# Shaping a nanobody against a fungal alpha-beta barrel protein

The target is a stress responsive alpha-beta barrel domain-containing protein from Fungi incertae sedis.

Target sequence (possibly a single domain): MAVEHVVFLKLKQMNSEEWRTISETFHGMKNKIPGILDMSIGSNFNAERNKGFTHALRVKFQDEQSLQKYADHPLHLHFKKLLVHESDPICLDWKC

Starting nanobody, numbered sequentially along the chain: QVQLQESGGGLVQPGGSLRLSCSASGSTSDLPRMGWYRQALGKQRELVANILPFDITIYIDSVKGRFTISRDNAKNMVYLQMNSLKPEDTAVYFCNALKLVGGGGIRFQTYWGQGTQVTVSS

The predicted pose of the binder on its target:
């Protein structure tokens, strides 16, 4: 069963070069971490019902094992280091 | 502080090749992105290629398949191999580095080299 992994993020303000580096690192994972079928990351433009979340990311995995290997992968850990959170993210995973 | 020094520019005929080098010195830990930008006469500086950790490479469309960015972390060197050069590649090429700095959150400091001229003409 494929897995959808979605994270809502409250990130501190950043300049365009910081965002470019985060975005490039995120998308670079697709060709370096096995089992990623699709992914996207972006800034929220919805003014309502966003509960203060500023960004979201989505990763679709081939299976649950791929999600587990991603979670501990050194490149993913490096990506997480680049994020400066205002508060804890919300993460939802589901089988599809 | 990071100092960047480019070399390898010059005059070359269309279809020729050049290899640019960038030496980084000083406080070179925590450089999550290095790259090459170029500025043609009368134009804004534009990205050419970036290299990130785990050898993630990014190129603008006009150089894909012709240019290759690489680096040697042991020597703090970044290279741009430029093949199949065209007159429109004529520009000053700048090495660029972003340094990750602490202090209560992630911050990048941007560093630039002085530039090296690449001229492609018959």
């Amino acid at each position: 069963m494929a897995v959808e992994h979605v994270v809502f993020l409250k990130l501190k303000q950043m300049n365009s070069e910081e965002w470019r580096t985060i975005s490039e690192t995120f998308h670079g994972m697709k060709n370096k971490i096995p089992g990623i079928l699709d992914m996207s990351i972006g800034s929220n433009f919805n003014a309502e019902r966003n509960k203060g979340f500023t960004h979201a990311l989505r990763v679709k995995f081939q299976d649950e094992q791929s999600l587990q290997k991603y979670a501990d992968h050194p490149l993913h850990l490096h990506f997480k280091k680049l994020l400066v959170h205002e508060s804890d993210p919300i993460c939802l995973d589901w089988k599809c | 502080q990071v100092q960047l020094q480019e070399s390898g520019g010059g005059l070359v005929q269309p279809g020729g090749s050049l290899r640019l080098s960038c030496s980084a010195s000083g406080s070179t830990s925590d450089l999550p992105r290095m790259g090459w930008y170029r500025q043609a006469l009368g134009k804004q500086r534009e990205l050419v290629a970036n290299i990130l950790p785990f050898d993630i490479t990014i190129y603008i469309d006009s150089v894909k398949g012709r240019f290759t960015i690489s680096r040697d972390n042991a020597k703090n060197m970044v290279y741009l191999q430029m093949n199949s050069l065209k007159p429109e590649d004529t520009a000053v090429y700048f090495c660029n580095a972003l340094k990750l700095v602490g202090g209560g959150g992630i911050r990048f400091q941007t560093y630039w080299g002085q530039g090296t001229q690449v001229t492609v003409s018959s």

All structures and outcomes here are computed: a model's score for the interface judges each mutant, with no experiment involved.

## 1. Gly102→Leu

Gly102→Leu, in the binder's CDR3, is predicted to make no difference. Neither residue keeps a consistent contact with the target, so the added side chain seems to have nothing to engage. The starting sequence remains the working design.

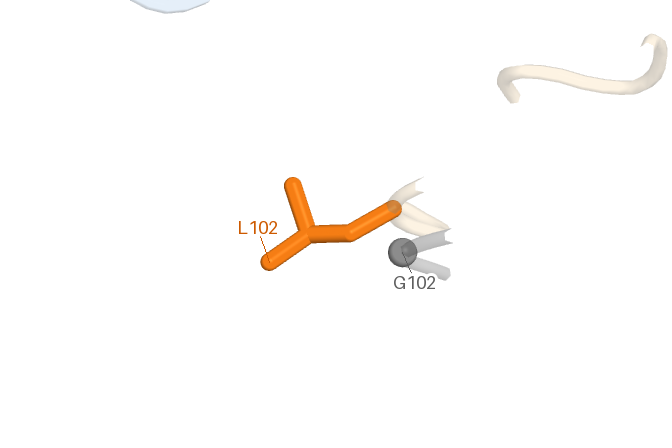
Gly102→Leu, with the old residue gray and the new one orange; target residues, blue in these close-ups, are too distant to appear here. Throughout, dashed lines are the polar contacts of just the one model drawn; a bond that most other predictions lack is treated as absent in the text.

## 2. Leu98→Phe/Ile106→Tyr

The double CDR3 mutant Leu98→Phe/Ile106→Tyr ranks higher and becomes the working design. Leu98 only grazes the target's Glu17 and Thr21, whereas Phe98 rests against both and against Glu18. Ile106 brushes the target's Lys81 and Val84, whereas Tyr106 settles on Val84. The larger aromatic side chains probably close gaps, but neither substitution can be credited alone.

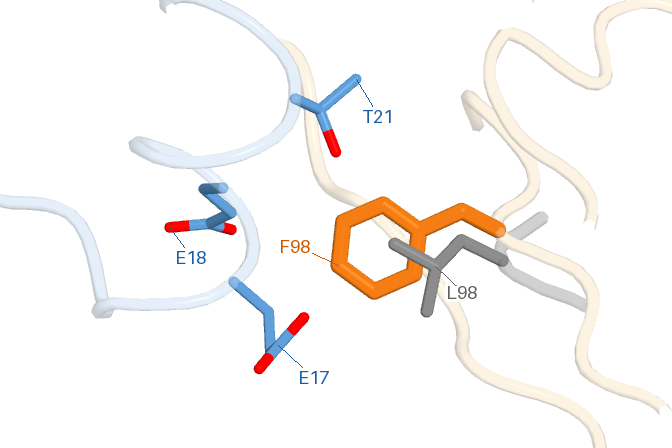
Leu98→Phe beside the target's Glu17, Glu18 and Thr21.

## 3. Gly102→Leu

Repeated on the new background, Gly102→Leu leaves the score essentially level. This CDR3 position still makes no lasting contact with the target as either residue, and glycine stays.

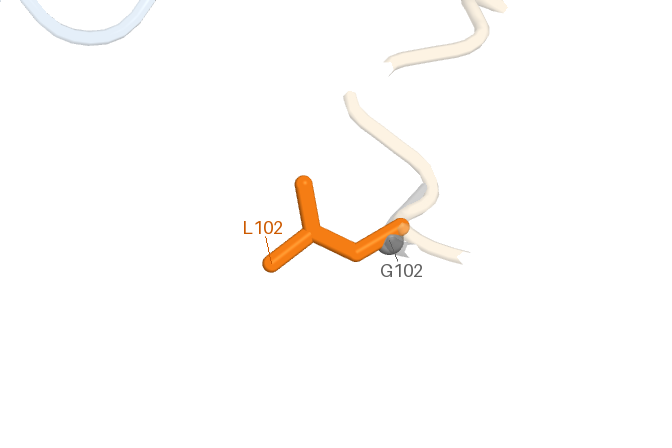
Gly102→Leu, with no target residue near enough to draw.

## 4. Phe108→Ser

Phe108→Ser, in CDR3, is superior by the score and is kept. Phenylalanine lies against the target's Glu18 and Leu82. Serine gives up Leu82 but stays on Glu18 and hydrogen-bonds to it, as suits a hydroxyl beside a carboxylate.

The binder's Tyr106 also gains contacts with the target's Lys12, Met14 and Glu18, which suggests that removing the ring lets the loop settle differently. These gains apparently outweigh two losses: the salt bridge from binder Asp30 to target Lys81, and the contact of binder Pro32 with target Leu82.

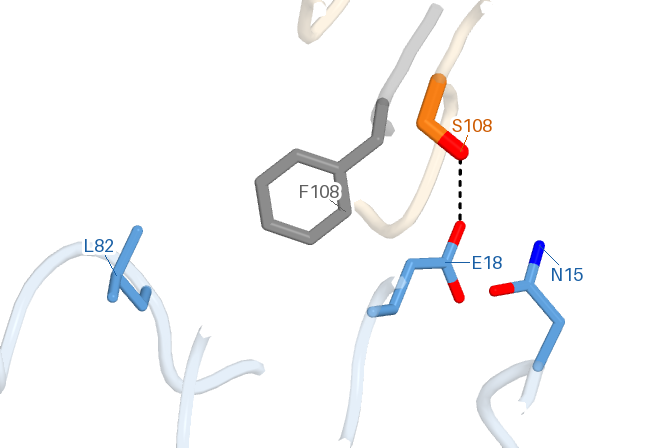
Phe108→Ser with the target's Asn15, Glu18 and Leu82.

## 5. Pro32→Val

In CDR1, Pro32→Val is predicted to be helpful and joins the working design. Proline no longer has a stable partner on the target, while valine meets the target's Thr21. A small branched hydrocarbon plausibly fits well against threonine's methyl group. The gain comes even though the binder's Asn50 loses its hydrogen bond to target Glu24.

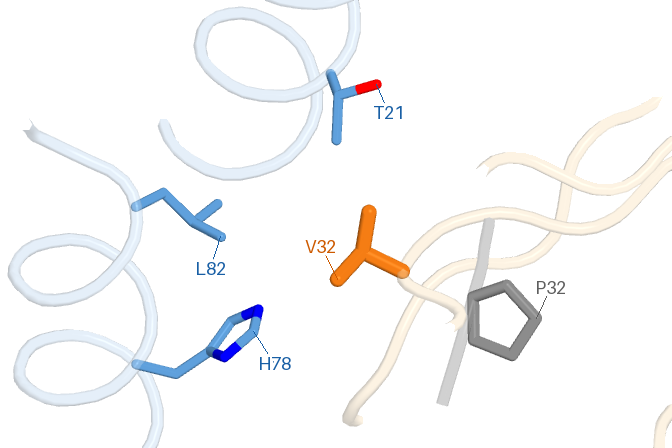
Pro32→Val with the target's Thr21, His78 and Leu82.

## 6. Ile58→Asn

The CDR2 mutant Ile58→Asn is predicted to bind more tightly and is carried forward. Both side chains lie against the target's Glu24, but a polar amide may be a better neighbor for that acid. The benefit could also be indirect: binder Asn50 recovers its hydrogen bond to Glu24, and binder Arg33 gains one to the backbone of target Glu17.

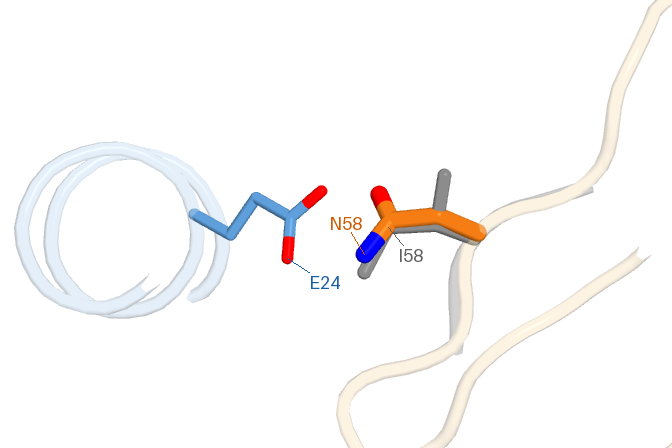
Ile58→Asn next to the target's Glu24.

## 7. Arg33→Glu/Asp55→Gln

Arg33→Glu/Asp55→Gln, spanning CDR1 and CDR2, ranks far lower and is dropped. The model cannot place this mutant reliably, so its contacts are unknown. In the working design, Arg33 forms a salt bridge with the target's Glu17 and hydrogen-bonds to that residue's backbone and to Thr21, despite the nearby positive charge of target Arg20. Asp55 only skims the target's Lys32. Putting an acid opposite Glu17 is the likelier cause, though this pair does not isolate it.

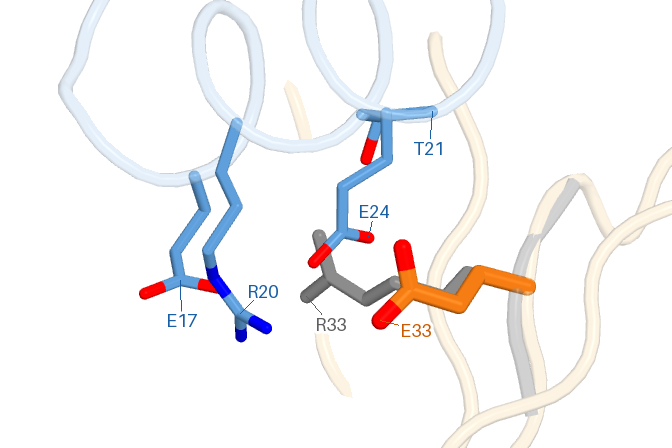
Arg33→Glu laid onto the working design's pose, with the target's Glu17, Arg20, Thr21 and Glu24.

## 8. Phe54→Leu

Phe54→Leu, in CDR2, is predicted to be very harmful, so phenylalanine stays. Its ring covers the target's Pro74, Leu75 and His78, while leucine misses His78. The binder's Arg33 also loses its bond to the backbone of target Glu17. Hydrophobicity alone seems insufficient here, and the patch probably needs the reach and flat face of a ring.

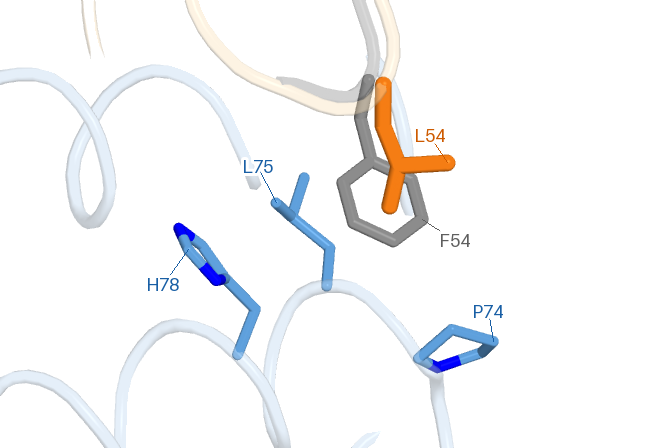
Phe54→Leu with the target's Pro74, Leu75 and His78.

## 9. Arg33→Leu

By the score, the CDR1 mutant Arg33→Leu is inferior, and it is set aside. Leucine cannot form arginine's salt bridge or hydrogen bonds, and it makes only glancing contact with the target's Thr21 and Glu24. The positive charge beside target Arg20 is gone, and binder Thr110 gains a hydrogen bond to target Glu17, but these apparently fail to compensate.

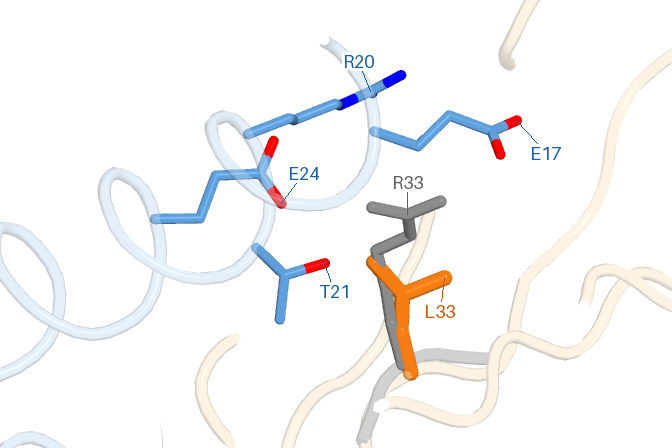
Arg33→Leu among the target's Glu17, Arg20, Thr21 and Glu24.

## 10. Phe98→His

Phe98→His, in CDR3, is predicted to bind more weakly and is not kept. Of phenylalanine's target partners, Glu17, Glu18 and Thr21, histidine retains only Glu17. The smaller, more polar ring probably fills this site less well.

Elsewhere, binder Tyr37 loses its hydrogen bond to target Arg20, and binder Ile56 and Leu100 leave target Thr25 and Glu18, respectively. In exchange, binder Arg33 leans on Arg20 and binder Ser108 forms a backbone hydrogen bond with Glu18.

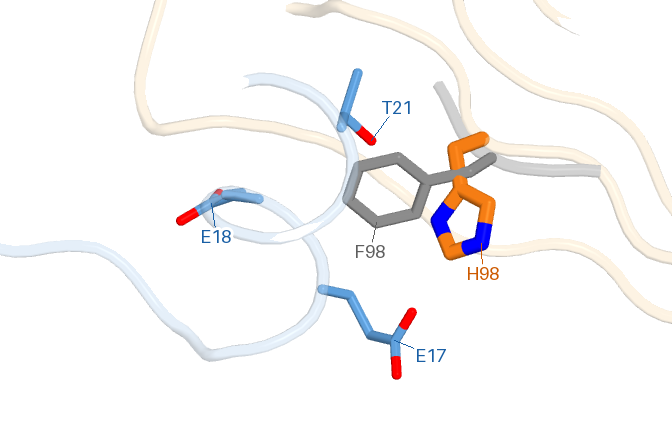
Phe98→His beside the target's Glu17, Glu18 and Thr21.

## 11. Asn50→Lys

The CDR2 substitution Asn50→Lys ranks lower, and asparagine is retained. Lysine turns a hydrogen bond with the target's Glu24 into a salt bridge, and binder Leu100 picks up target Ile22 and Leu82. However, the hydrogen bonds from binder Arg33 to the target's Glu17 backbone and from binder Tyr37 to target Arg20 both disappear. The longer side chain may disturb the polar network by more than its ion pair is worth.

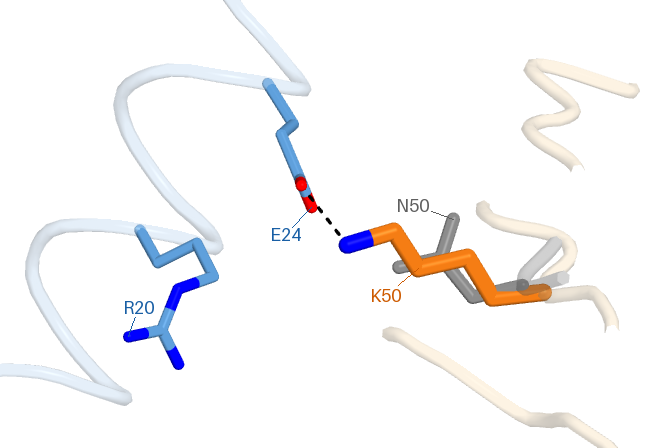
Asn50→Lys with the target's Arg20 and Glu24.

## 12. Leu100→Trp

Leu100→Trp, in CDR3, is predicted to be harmless but brings no gain, so leucine stays. Leucine contacts the target's Glu18, and tryptophan extends this to Thr21, Ile22 and Leu82. Binder Ser108 also gains a hydrogen bond to target Asn15. Yet binder Tyr106 lets go of the target's Lys12, Met14 and Glu18, so one bulky residue appears to gain at the other's expense.

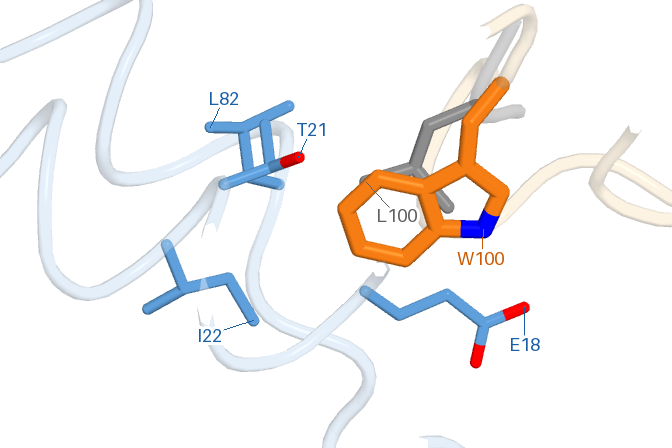
Leu100→Trp with the target's Glu18, Thr21, Ile22 and Leu82.

## 13. Arg33→Asp

Arg33→Asp, in CDR1, is far inferior by the score and is discarded. As with the glutamate-containing mutant, no trustworthy binding arrangement emerges. This time the acid is the only change. Neutral leucine costs less, which suggests that aspartate both removes arginine's bonds and is repelled by the target's Glu17 and perhaps Glu24.

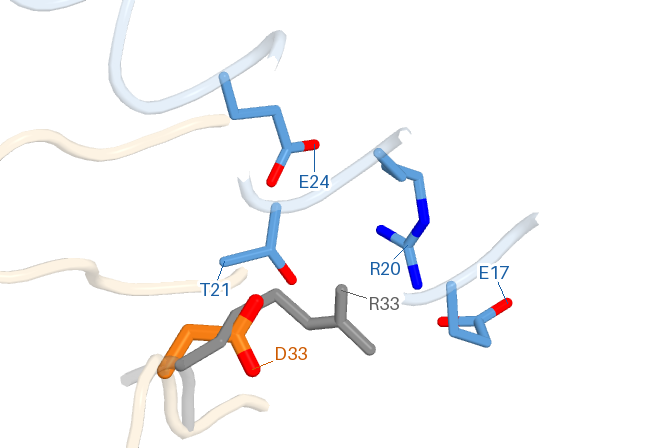
Arg33→Asp laid onto the working design's pose, with the target's Glu17, Arg20, Thr21 and Glu24.

## 14. Phe54→Val

With Phe54→Val in CDR2, predicted binding is much weaker, and the working design is unchanged. Valine touches the target's Leu75 but reaches neither Pro74 nor His78. Binder Arg33 again loses its bond to the backbone of target Glu17, while binder Tyr106 adds a contact with target Gln13. Like leucine, valine seems too small to span the patch.

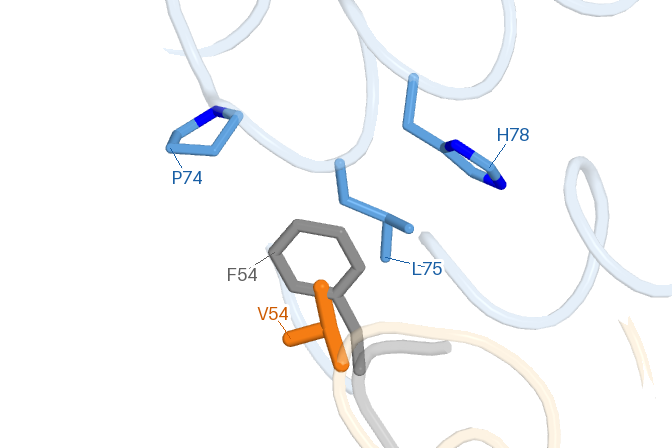
Phe54→Val with the target's Pro74, Leu75 and His78.

## 15. Gly104→Leu

Gly104→Leu, in CDR3, ranks alongside the working design and is not adopted. Both residues make only marginal contact with the target's Lys12 and Val84, so the extra hydrocarbon probably buries little surface.

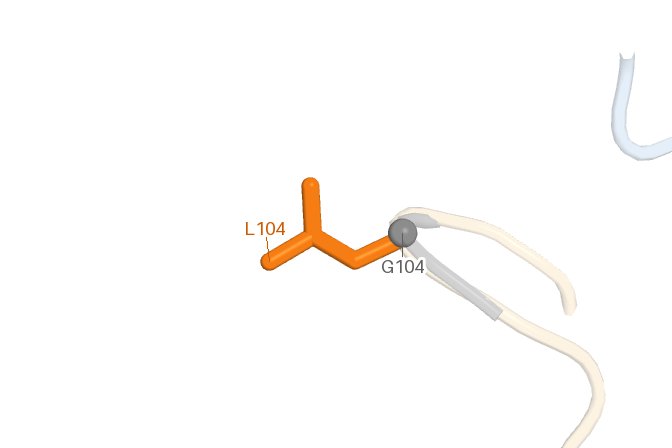
Gly104→Leu, with no target residue close enough to be shown.

## 16. Leu52→His

The predicted effect of Leu52→His in CDR2 is neutral, and leucine remains. Leucine lies on the target's Glu24 and Thr25. Histidine lies on Thr21 and Glu24 and hydrogen-bonds to the latter, as binder Asn58 now does too. Meanwhile, binder Val32 and Phe98 lose target Thr21, and binder Tyr37 loses its bond to target Arg20. The gains and losses seem to cancel.

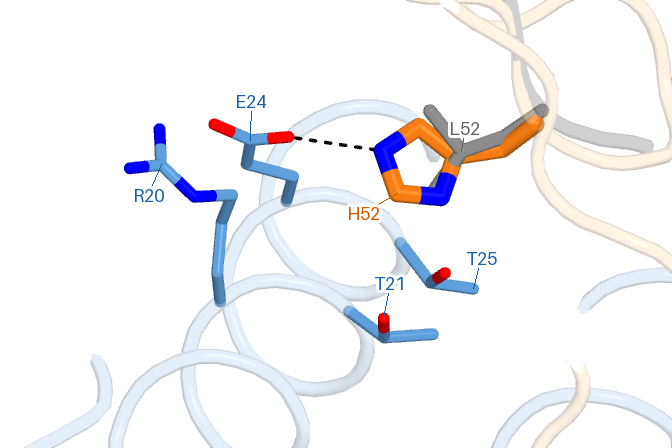
Leu52→His with the target's Arg20, Thr21, Glu24 and Thr25.

## 17. Gly102→Leu

On the present background, Gly102→Leu is predicted to be helpful and enters the working design. Glycine now just reaches the target's Val84, and leucine nestles against both Leu82 and Val84, a natural match between hydrophobic side chains. Binder Ser108 gains a hydrogen bond to target Asn15, and binder Leu52 shifts from target Thr25 to Thr21. Binder Phe98 and Leu100 give up Thr21 and Glu18, respectively.

The same substitution has no effect in mutants 1 and 3, where the position is out of contact. The substitutions kept since then have presumably brought this part of CDR3 within reach of the target.

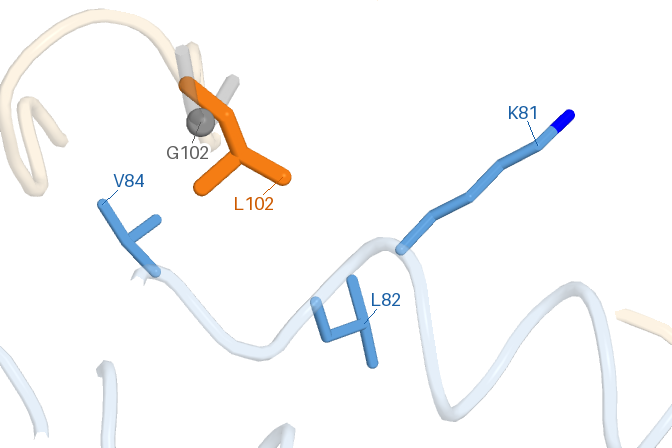
Gly102→Leu with the target's Lys81, Leu82 and Val84.

## 18. Leu31→Met

Leu31→Met, in CDR1, leaves the ranking about where it is and is not carried forward. Neither side chain engages the target consistently, which probably explains why the swap matters so little.

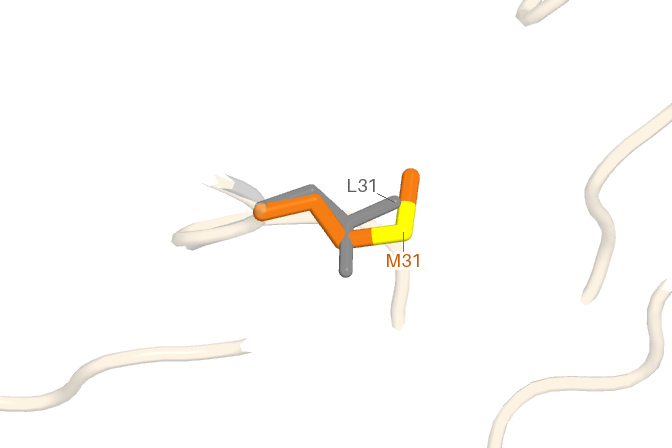
Leu31→Met, with no target residue within drawing distance.

## 19. Tyr106→Phe

The CDR3 mutant Tyr106→Phe ranks lower, so tyrosine is kept. Both rings contact the target's Met14, Glu18, Ile22 and Val84, but only tyrosine also touches Lys12 and hydrogen-bonds to the backbone of Leu82 and Val84. Binder Leu102 also trades target Val84 for Lys81. Since the two rings differ only by a hydroxyl, that group likely anchors the loop.

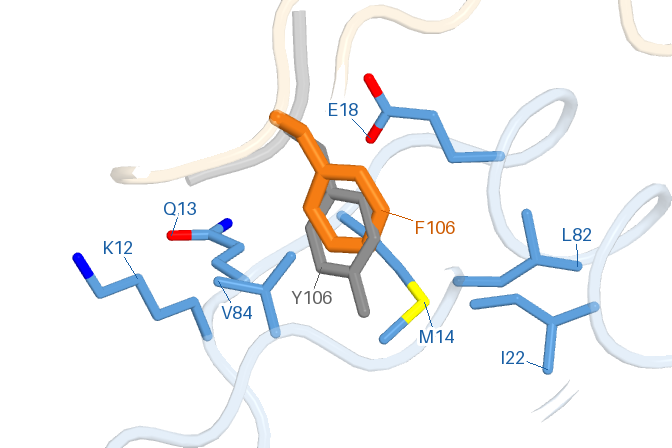
Tyr106→Phe with the target's Lys12, Gln13, Met14, Glu18, Ile22, Leu82 and Val84.

## The final design

The best design is mutant 17, which carries Pro32→Val/Ile58→Asn/Leu98→Phe/Gly102→Leu/Ile106→Tyr/Phe108→Ser. It ranks far above the starting nanobody, and its interface is predicted with confidence.

Final sequence: QVQLQESGGGLVQPGGSLRLSCSASGSTSDLVRMGWYRQALGKQRELVANILPFDITNYIDSVKGRFTISRDNAKNMVYLQMNSLKPEDTAVYFCNAFKLVLGGGYRSQTYWGQGTQVTVSS

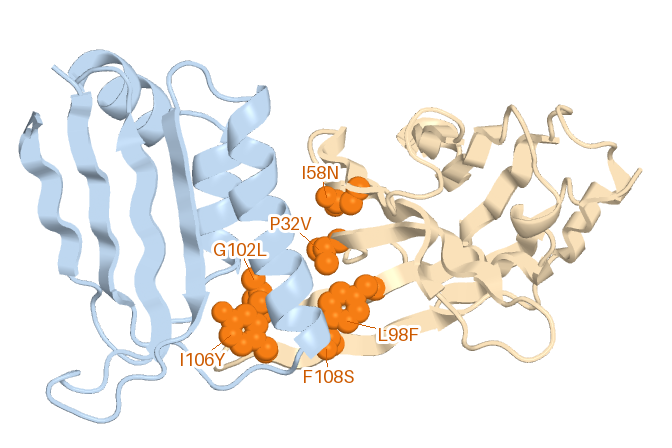
The final complex, with the target pale blue, the binder pale orange and the side chains that differ from the start as orange spheres.

## What this target wants from a binder

Along the target helix bearing Glu17, Glu18, Arg20, Thr21 and Glu24, the predictions favor well-fitted polar partners. The binder's Arg33 pairs with Glu17 and bonds to Thr21, framework Tyr37 bonds to Arg20, Asn50 to Glu24, and the small Ser108 to Glu18 and nearby Asn15. Val32 and Phe98 add nonpolar cover, and asparagine is preferred to isoleucine at 58.

Two more hydrophobic regions of the target call for side chains with reach. Pro74, Leu75 and His78 favor the binder's aromatic Phe54, flanked by Pro53 and Ile56. The region around Met14, Ile22, Leu82 and Val84 favors Tyr106, with its hydroxyl, and Leu102 once the loop lies close enough.

The predictions argue most strongly against an acid at binder position 33 or a smaller aliphatic residue at 54. They also disfavor leucine at 33, lysine at 50, histidine at 98 and phenylalanine at 106. Substitutions that stay clear of the target, or that gain contacts by costing their neighbors others, offer little predicted benefit.